Mutations in a minibinder against an actinomycete multi-ubiquitin domain-containing protein

Target, a multi-ubiquitin domain-containing protein from Actinomycetes: MSRPDGASASRPPRTYKIIVNGQERTVSTEKLSFEEVVSLAFDPVPTGPSVLITVSFRHADQKPAEGTITAGNSVKIKNRTVFSVTATDKS

Starting binder, 89 residues: SEEEDRRILRDDLELIIYVEKEYRKNGTVEASLWRAVYSAIKESVEAIRSEEYRRQAKEIAELARKAVSSKEKYKIMKKMRKLLEKVLQ

Predicted structure:
């Protein structure tokens, strides 16, 4: 089990279980930036002059609860927020 | 803890409600959302403390593993939502 119970004395960071491209990820921040989500989806991150990366989110802890994000922007998350990240090469 | 398990079940239920709504709007269950629901169903099986409800959740998880069509997936989500509502009652 990856769930801690009754853990308050050392104040471990609050964690969130989210989904990125269908895979579970655990993070300890309540907001995730475009760049952080891309890094969760790809290792290494695709790069190049013709690479386009799109990030969409659903079930987020904000209004609107779904949409897309761009560089420099973040999403307020909750448990089971879902991200879809695509990389296309338009060469 | 029982409190943590109930919180997990509430979060999983909330996701299922969200995806049922998406199906009703779009007529399909998008693949990434289905993978998230399937993951949540499996998590819920581990968090349910009643042996009888846990057995029912395991049966639903097996149906979810085999599901192909969006209509099938929607029926499974409704079944799981109703079970979780009983567990959290």

None of these binders has been made or tested, and every structure and binding effect is a prediction.

1. Three mutations enter the first helix together: I to E at position 8, D to N at position 12 and E to D at position 14. This variant is predicted to perform better than the starting binder. I8 rests on target R3, whereas E8 forms a salt bridge with target K17. N12 trades a salt bridge with target R80 for a hydrogen bond. D14 keeps the salt bridge to target K78 and adds a hydrogen bond to target H59. Binder D5 loses its salt bridge to R3. The gain cannot be assigned to any one mutation here, and all three pass into the working design.

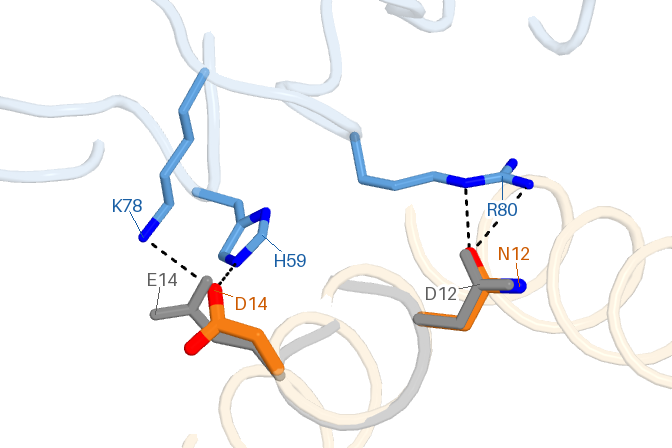
E to D at position 14 and D to N at position 12, with old side chains gray, new ones orange and target H59, K78 and R80 blue. Throughout, dashed lines are the polar contacts of just the one model drawn; the description keeps to bonds found in a majority of the models.

2. Should L to D at position 33 be made, recognition of the target is predicted to deteriorate sharply. L33, in the second helix, lies against target R58 and V82. With aspartate, the binder finds no reliable placement. A carboxylate might seem a good partner for arginine, but the site probably needs a nonpolar surface to cover the valine and the arginine's aliphatic stem. L33 stays.

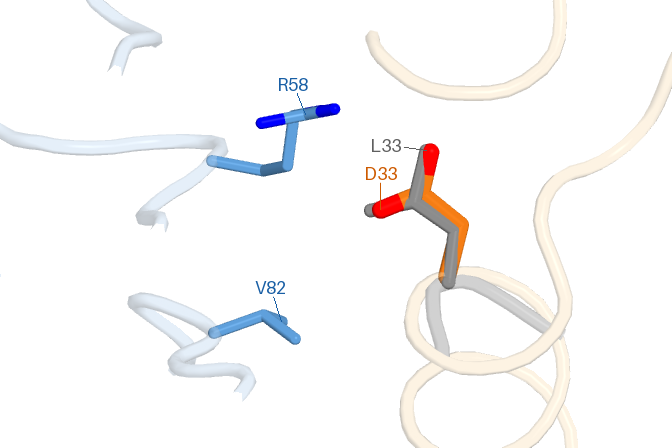
L to D at position 33, laid onto the earlier design's pose, with target R58 and V82.

3. Relative to the working design, E to D at position 8 makes a much poorer predicted binder. The salt bridge to target K17 disappears, and D8 only grazes target N79. The charge is unchanged, so the likely cause is reach, aspartate being one methylene shorter. E8 stays.

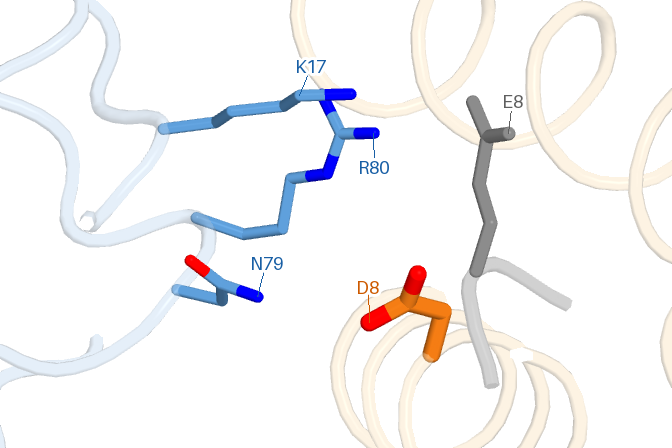
E to D at position 8, with target K17, N79 and R80.

4. With L to D at position 15, the modelled interaction is severely undermined. L15 sits in the first helix against target H59 and R80, and its replacement leaves no dependable model of the complex. As at position 33, nearby positive charge does not appear to repay the loss of hydrophobic packing. The mutation is dropped.

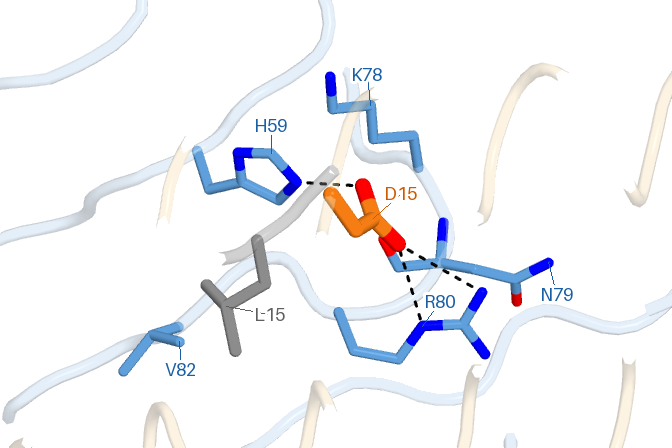
L to D at position 15, with target H59, K78, N79, R80 and V82.

5. The variant with K to N at position 25 is predicted to perform on par with the working design. K25, in the first helix, only brushes target E66, and N25 makes no lasting contact. The lysine seems too peripheral for its charge to matter much. The working design is unchanged.

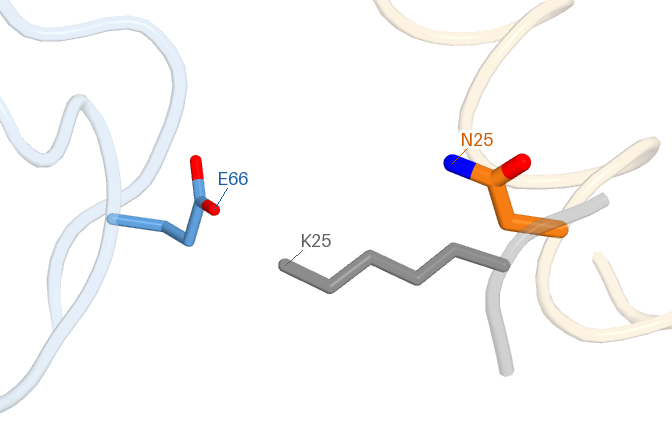
K to N at position 25, with target E66.

6. Should E to M at position 43 be made, computed recognition falls steeply. E43, in the second helix, forms salt bridges with target K17 and R80, though it lies near the like charge of target E24. M43 merely leans on K17. Elsewhere, binder R35 gains a hydrogen bond to the backbone of target G22, and binder L33 comes away from target R58. The salt bridges appear to be worth far more than relief from the repulsion, and E43 stays.

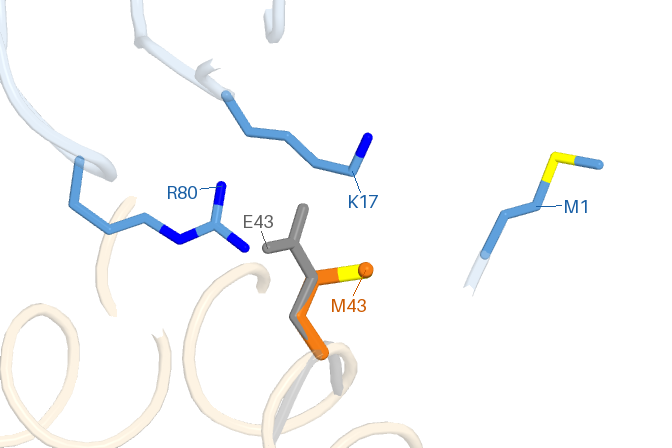
E to M at position 43, with the old binder laid onto the new pose and target M1, K17 and R80 drawn.

7. D to E at position 14, a return to the starting residue, makes a poorer predicted binder. Glutamate holds the salt bridge to target K78 but loses the hydrogen bond to target H59. The shorter aspartate seems to place its carboxylate where it can serve both. This isolates D14 as a useful part of the first variant, and it stays.

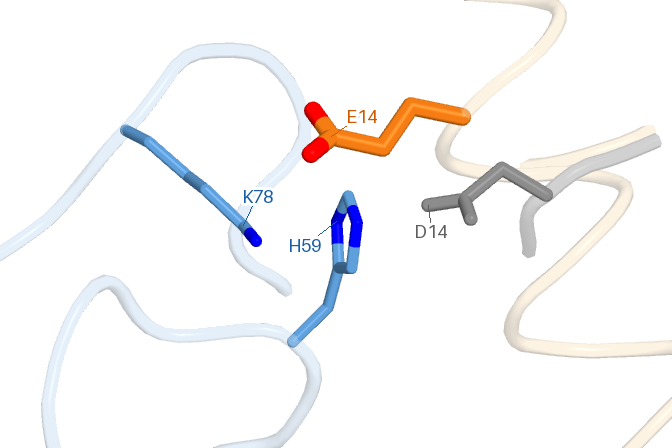
D to E at position 14, with target H59 and K78.

8. With D to S at position 14, the predicted interaction is badly weakened. Serine does the converse of glutamate, keeping the hydrogen bond to target H59 and giving up the salt bridge to target K78. The larger penalty suggests that charge matters most here, with the hydrogen bond a further benefit. D14 is retained.

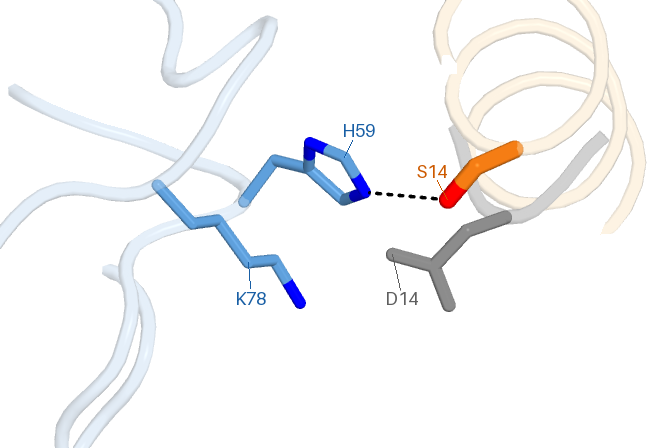
D to S at position 14, with target H59 and K78.

9. The next variant combines Y to R at position 18, L to D at position 33 and A to S at position 40, and is predicted to perform far worse than the working design. Beforehand, Y18 lies against target R58 and H59 and hydrogen bonds to target E66, L33 covers target R58 and V82, and A40 just reaches target R80. Afterward, the binder has no credible position on the target. D33 alone has the same effect in variant 2, so the other mutations cannot be judged. None is kept.

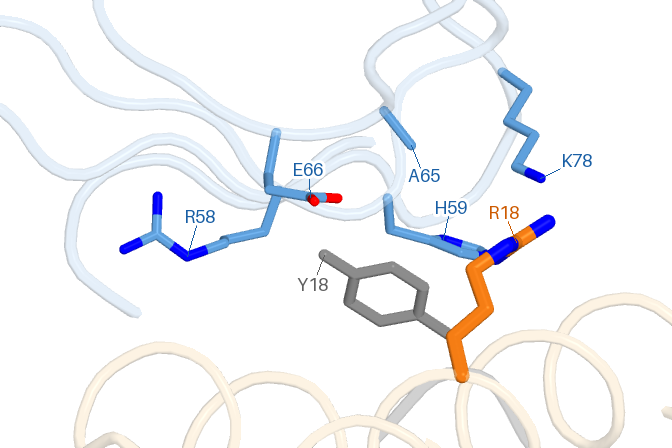
Y to R at position 18, laid onto the earlier design's pose, with target R58, H59, A65, E66 and K78.

10. Should S to N at position 32 be made, recognition is expected to improve. In the working design, S32 of the second helix only skims target V82 and S84. N32 packs against target N21 and hydrogen bonds to S84. The longer side chain and its amide plausibly span a gap that serine leaves open. N32 joins the working design.

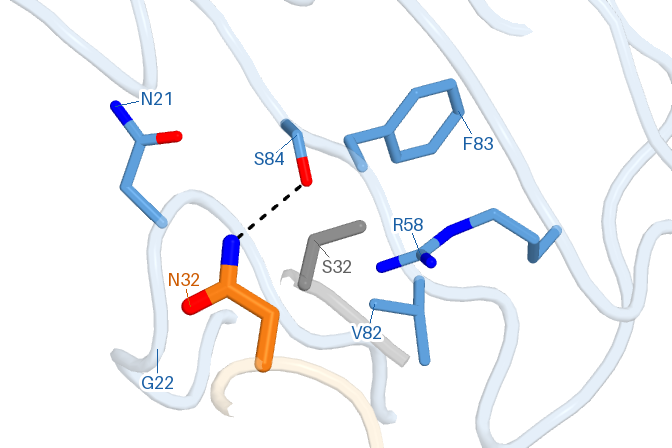
S to N at position 32, with target N21, G22, R58, V82, F83 and S84.

11. Relative to the working design, Y to F at position 18 makes a much poorer predicted binder. The ring, on the first helix, still lies against target R58 and H59, but the hydrogen bond to target E66 is gone. Since only the hydroxyl is removed, this position appears to need a polar tip as well as an aromatic face. Y18 stays.

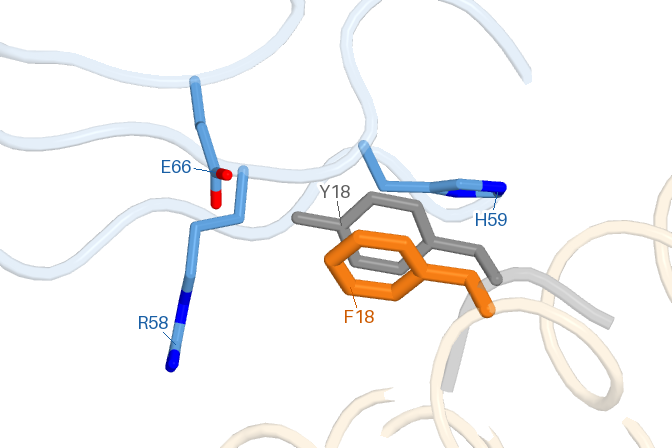
Y to F at position 18, with target R58, H59 and E66.

12. With D to S at position 11, the modelled interaction is undermined. D11, in the first helix, both hydrogen bonds to target N79 and packs against it. S11 keeps only the hydrogen bond. The smaller side chain may cover too little of N79, and the loss of negative charge against this basic surface could also contribute. D11 stays.

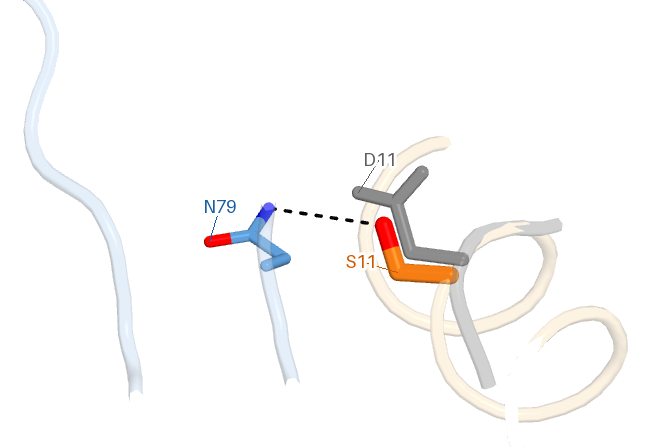
D to S at position 11, with target N79.

13. The variant with N to V at position 32 is predicted to perform worse than the working design. Valine settles against target V82, but gives up the packing on target N21 and the hydrogen bond to target S84. A hydrophobic contact seems an inadequate substitute for the amide, and valine's branched side chain is also less suited to a helix. N32 is retained.

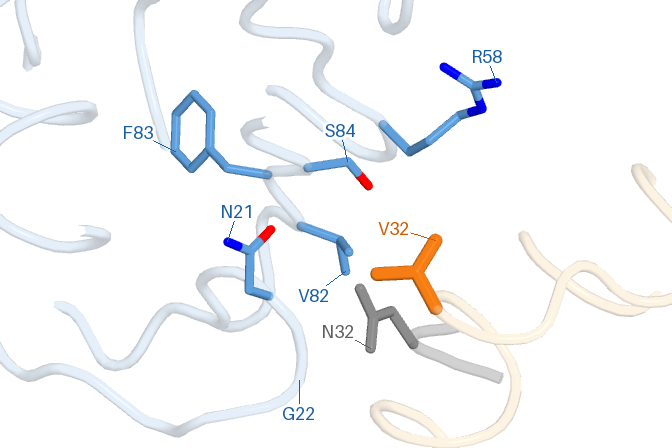
N to V at position 32, with target N21, G22, R58, V82, F83 and S84.

14. Should Y to V at position 18 be made, predicted recognition deteriorates greatly. Tyrosine's contacts with target R58, H59 and E66 give way to a complex too uncertain to interpret. Valine has neither ring nor hydroxyl, and is probably too short to reach across this site. The mutation is dropped.

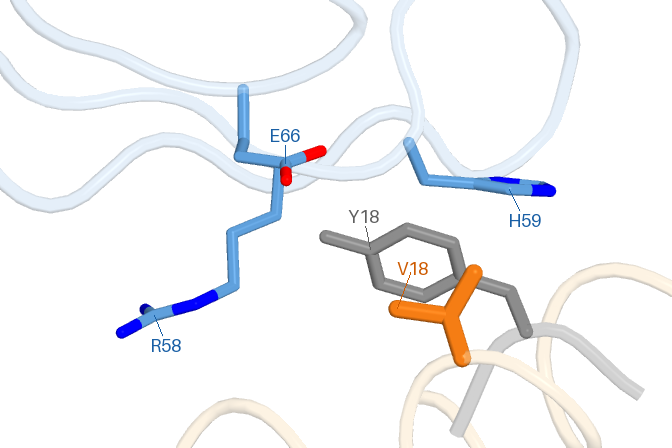
Y to V at position 18, with target R58, H59 and E66.

15. K to N at position 25, now in the design carrying N32, makes an essentially equivalent predicted binder. Once more, a faint contact with target E66 disappears and no stable one replaces it. This agrees with variant 5 in placing the residue at the margin of the interface. K25 remains.

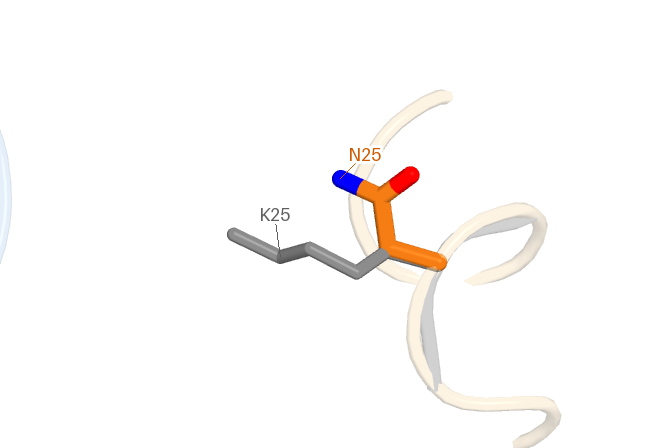
K to N at position 25, with the old binder laid onto the new pose and no target residue near enough to draw.

16. With N to W at position 12, D to Q at position 14 and A to T at position 40, the computed interaction is severely undermined. In the working design, N12 hydrogen bonds to target R80, A40 rests against the same arginine, and D14 engages target H59 and K78. The variant cannot be placed reliably. Larger side chains may crowd R80, and glutamine lacks the charge that pairs with K78, but these effects cannot be separated. All three are dropped.

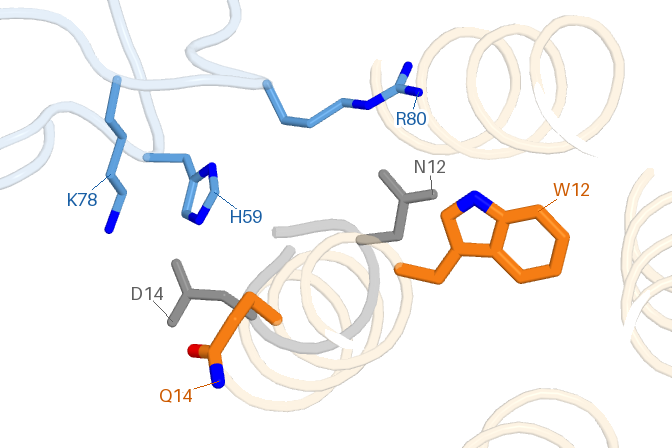
D to Q at position 14 and N to W at position 12, laid onto the earlier design's pose, with target H59, K78 and R80.

17. The variant with Y to N at position 18 is predicted to perform far worse than the working design. N18 loses target R58 and E66 and scarcely meets target H59. Binder D14, a helical turn away, also loses its hold on target H59 and K78. Polarity alone appears insufficient, and the tyrosine may help seat this whole stretch of helix. Y18 stays.

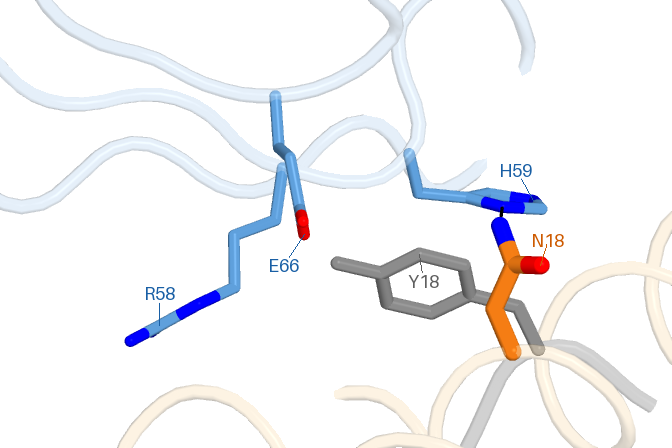
Y to N at position 18, with target R58, H59 and E66.

18. Should L to F at position 15 be made, recognition is predicted to improve. F15 lies against target H59 and R80, just as leucine does, but its broad ring may suit the flat imidazole and guanidinium groups better. The surrounding contacts also shift. Binder D11 gains a salt bridge to target R14, and binder E22 gains one to target R58. Binder N32 moves its packing from target N21 to G22, while binder Y18 loses its packing on R58 and its hydrogen bond to target E66. The benefit may come from this rearrangement as much as from the ring itself. F15 joins the working design.

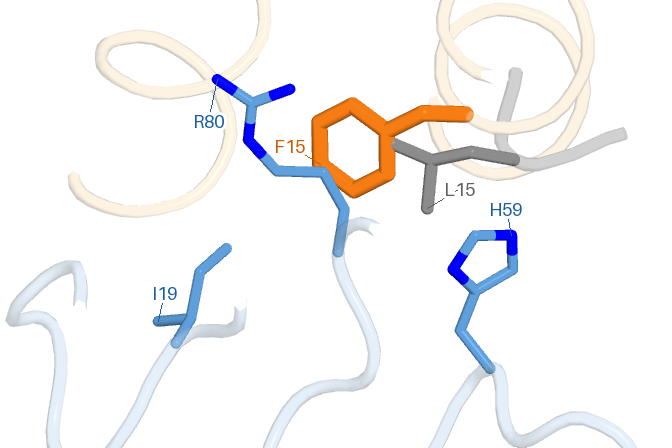
L to F at position 15, with target I19, H59 and R80.

19. Relative to the working design, F to S at position 15 makes a much poorer predicted binder. S15 still touches target R80 but no longer reaches target H59. Binder Y18 recovers its packing on target R58 and its hydrogen bond to target E66, while binder E22 loses its salt bridge to R58. Binder N32 exchanges packing on target G22 for a hydrogen bond to its backbone. These changes do not appear to offset the missing bulk, consistent with a site that needs a large nonpolar side chain. F15 stays.

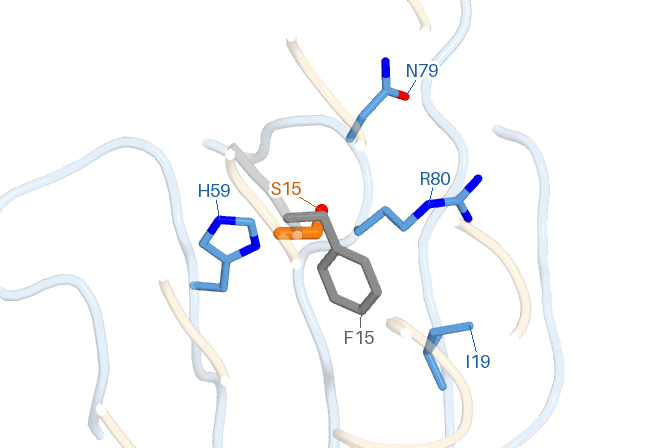
F to S at position 15, with target I19, H59, N79 and R80.

The best design overall is variant 18, which carries E8, N12, D14, F15 and N32. It is predicted to bind far better than the starting binder, and its interface is modelled with confidence.

Final sequence: SEEEDRRELRDNLDFIIYVEKEYRKNGTVEANLWRAVYSAIKESVEAIRSEEYRRQAKEIAELARKAVSSKEKYKIMKKMRKLLEKVLQ

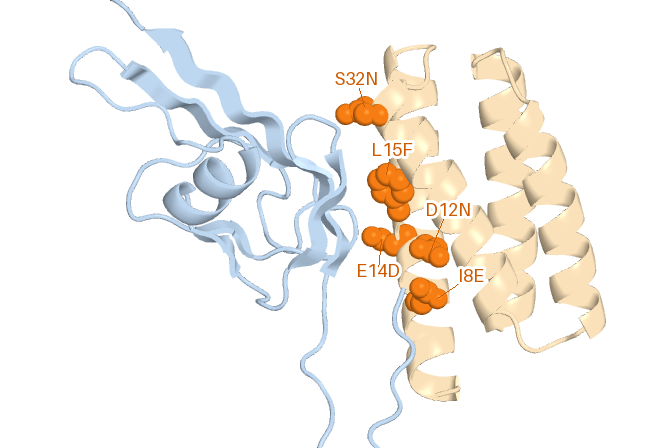
The final complex, with the target pale blue, the binder pale orange and side chains that differ from the start as orange spheres.

Against this largely basic target surface, the predictions favor well-placed acids around a few bulky side chains. Binder position 15 needs a large nonpolar residue against target H59 and R80, with phenylalanine preferred to leucine. Position 18 favors tyrosine over every replacement tried alone. In the final model it packs on target H59 and hydrogen bonds to target R58, so its hydroxyl may matter even without E66 as a partner.

Among the acids, the predictions favor aspartate at position 14 for target H59 and K78, aspartate at position 11 for target R14 and N79, and glutamate at position 43 for target K17 and R80. Position 32 does best with asparagine, which ends up against target G22. Binder E22 and E30 pair with target R58, and binder R35 and S39 hydrogen bond to the target G22 backbone and R80 respectively, though none of these is varied. E8 and L33 are preferred to aspartate, although neither has a clear contact in the final model, while position 25 accepts lysine or asparagine.

The predictions disfavor putting aspartate in place of hydrophobic packing, even beside an arginine, as well as neutralizing the acids at positions 11, 14 and 43 or putting small residues at positions 15 and 18. They also treat aspartate and glutamate as distinct choices, since the preferred length differs between positions 8 and 14.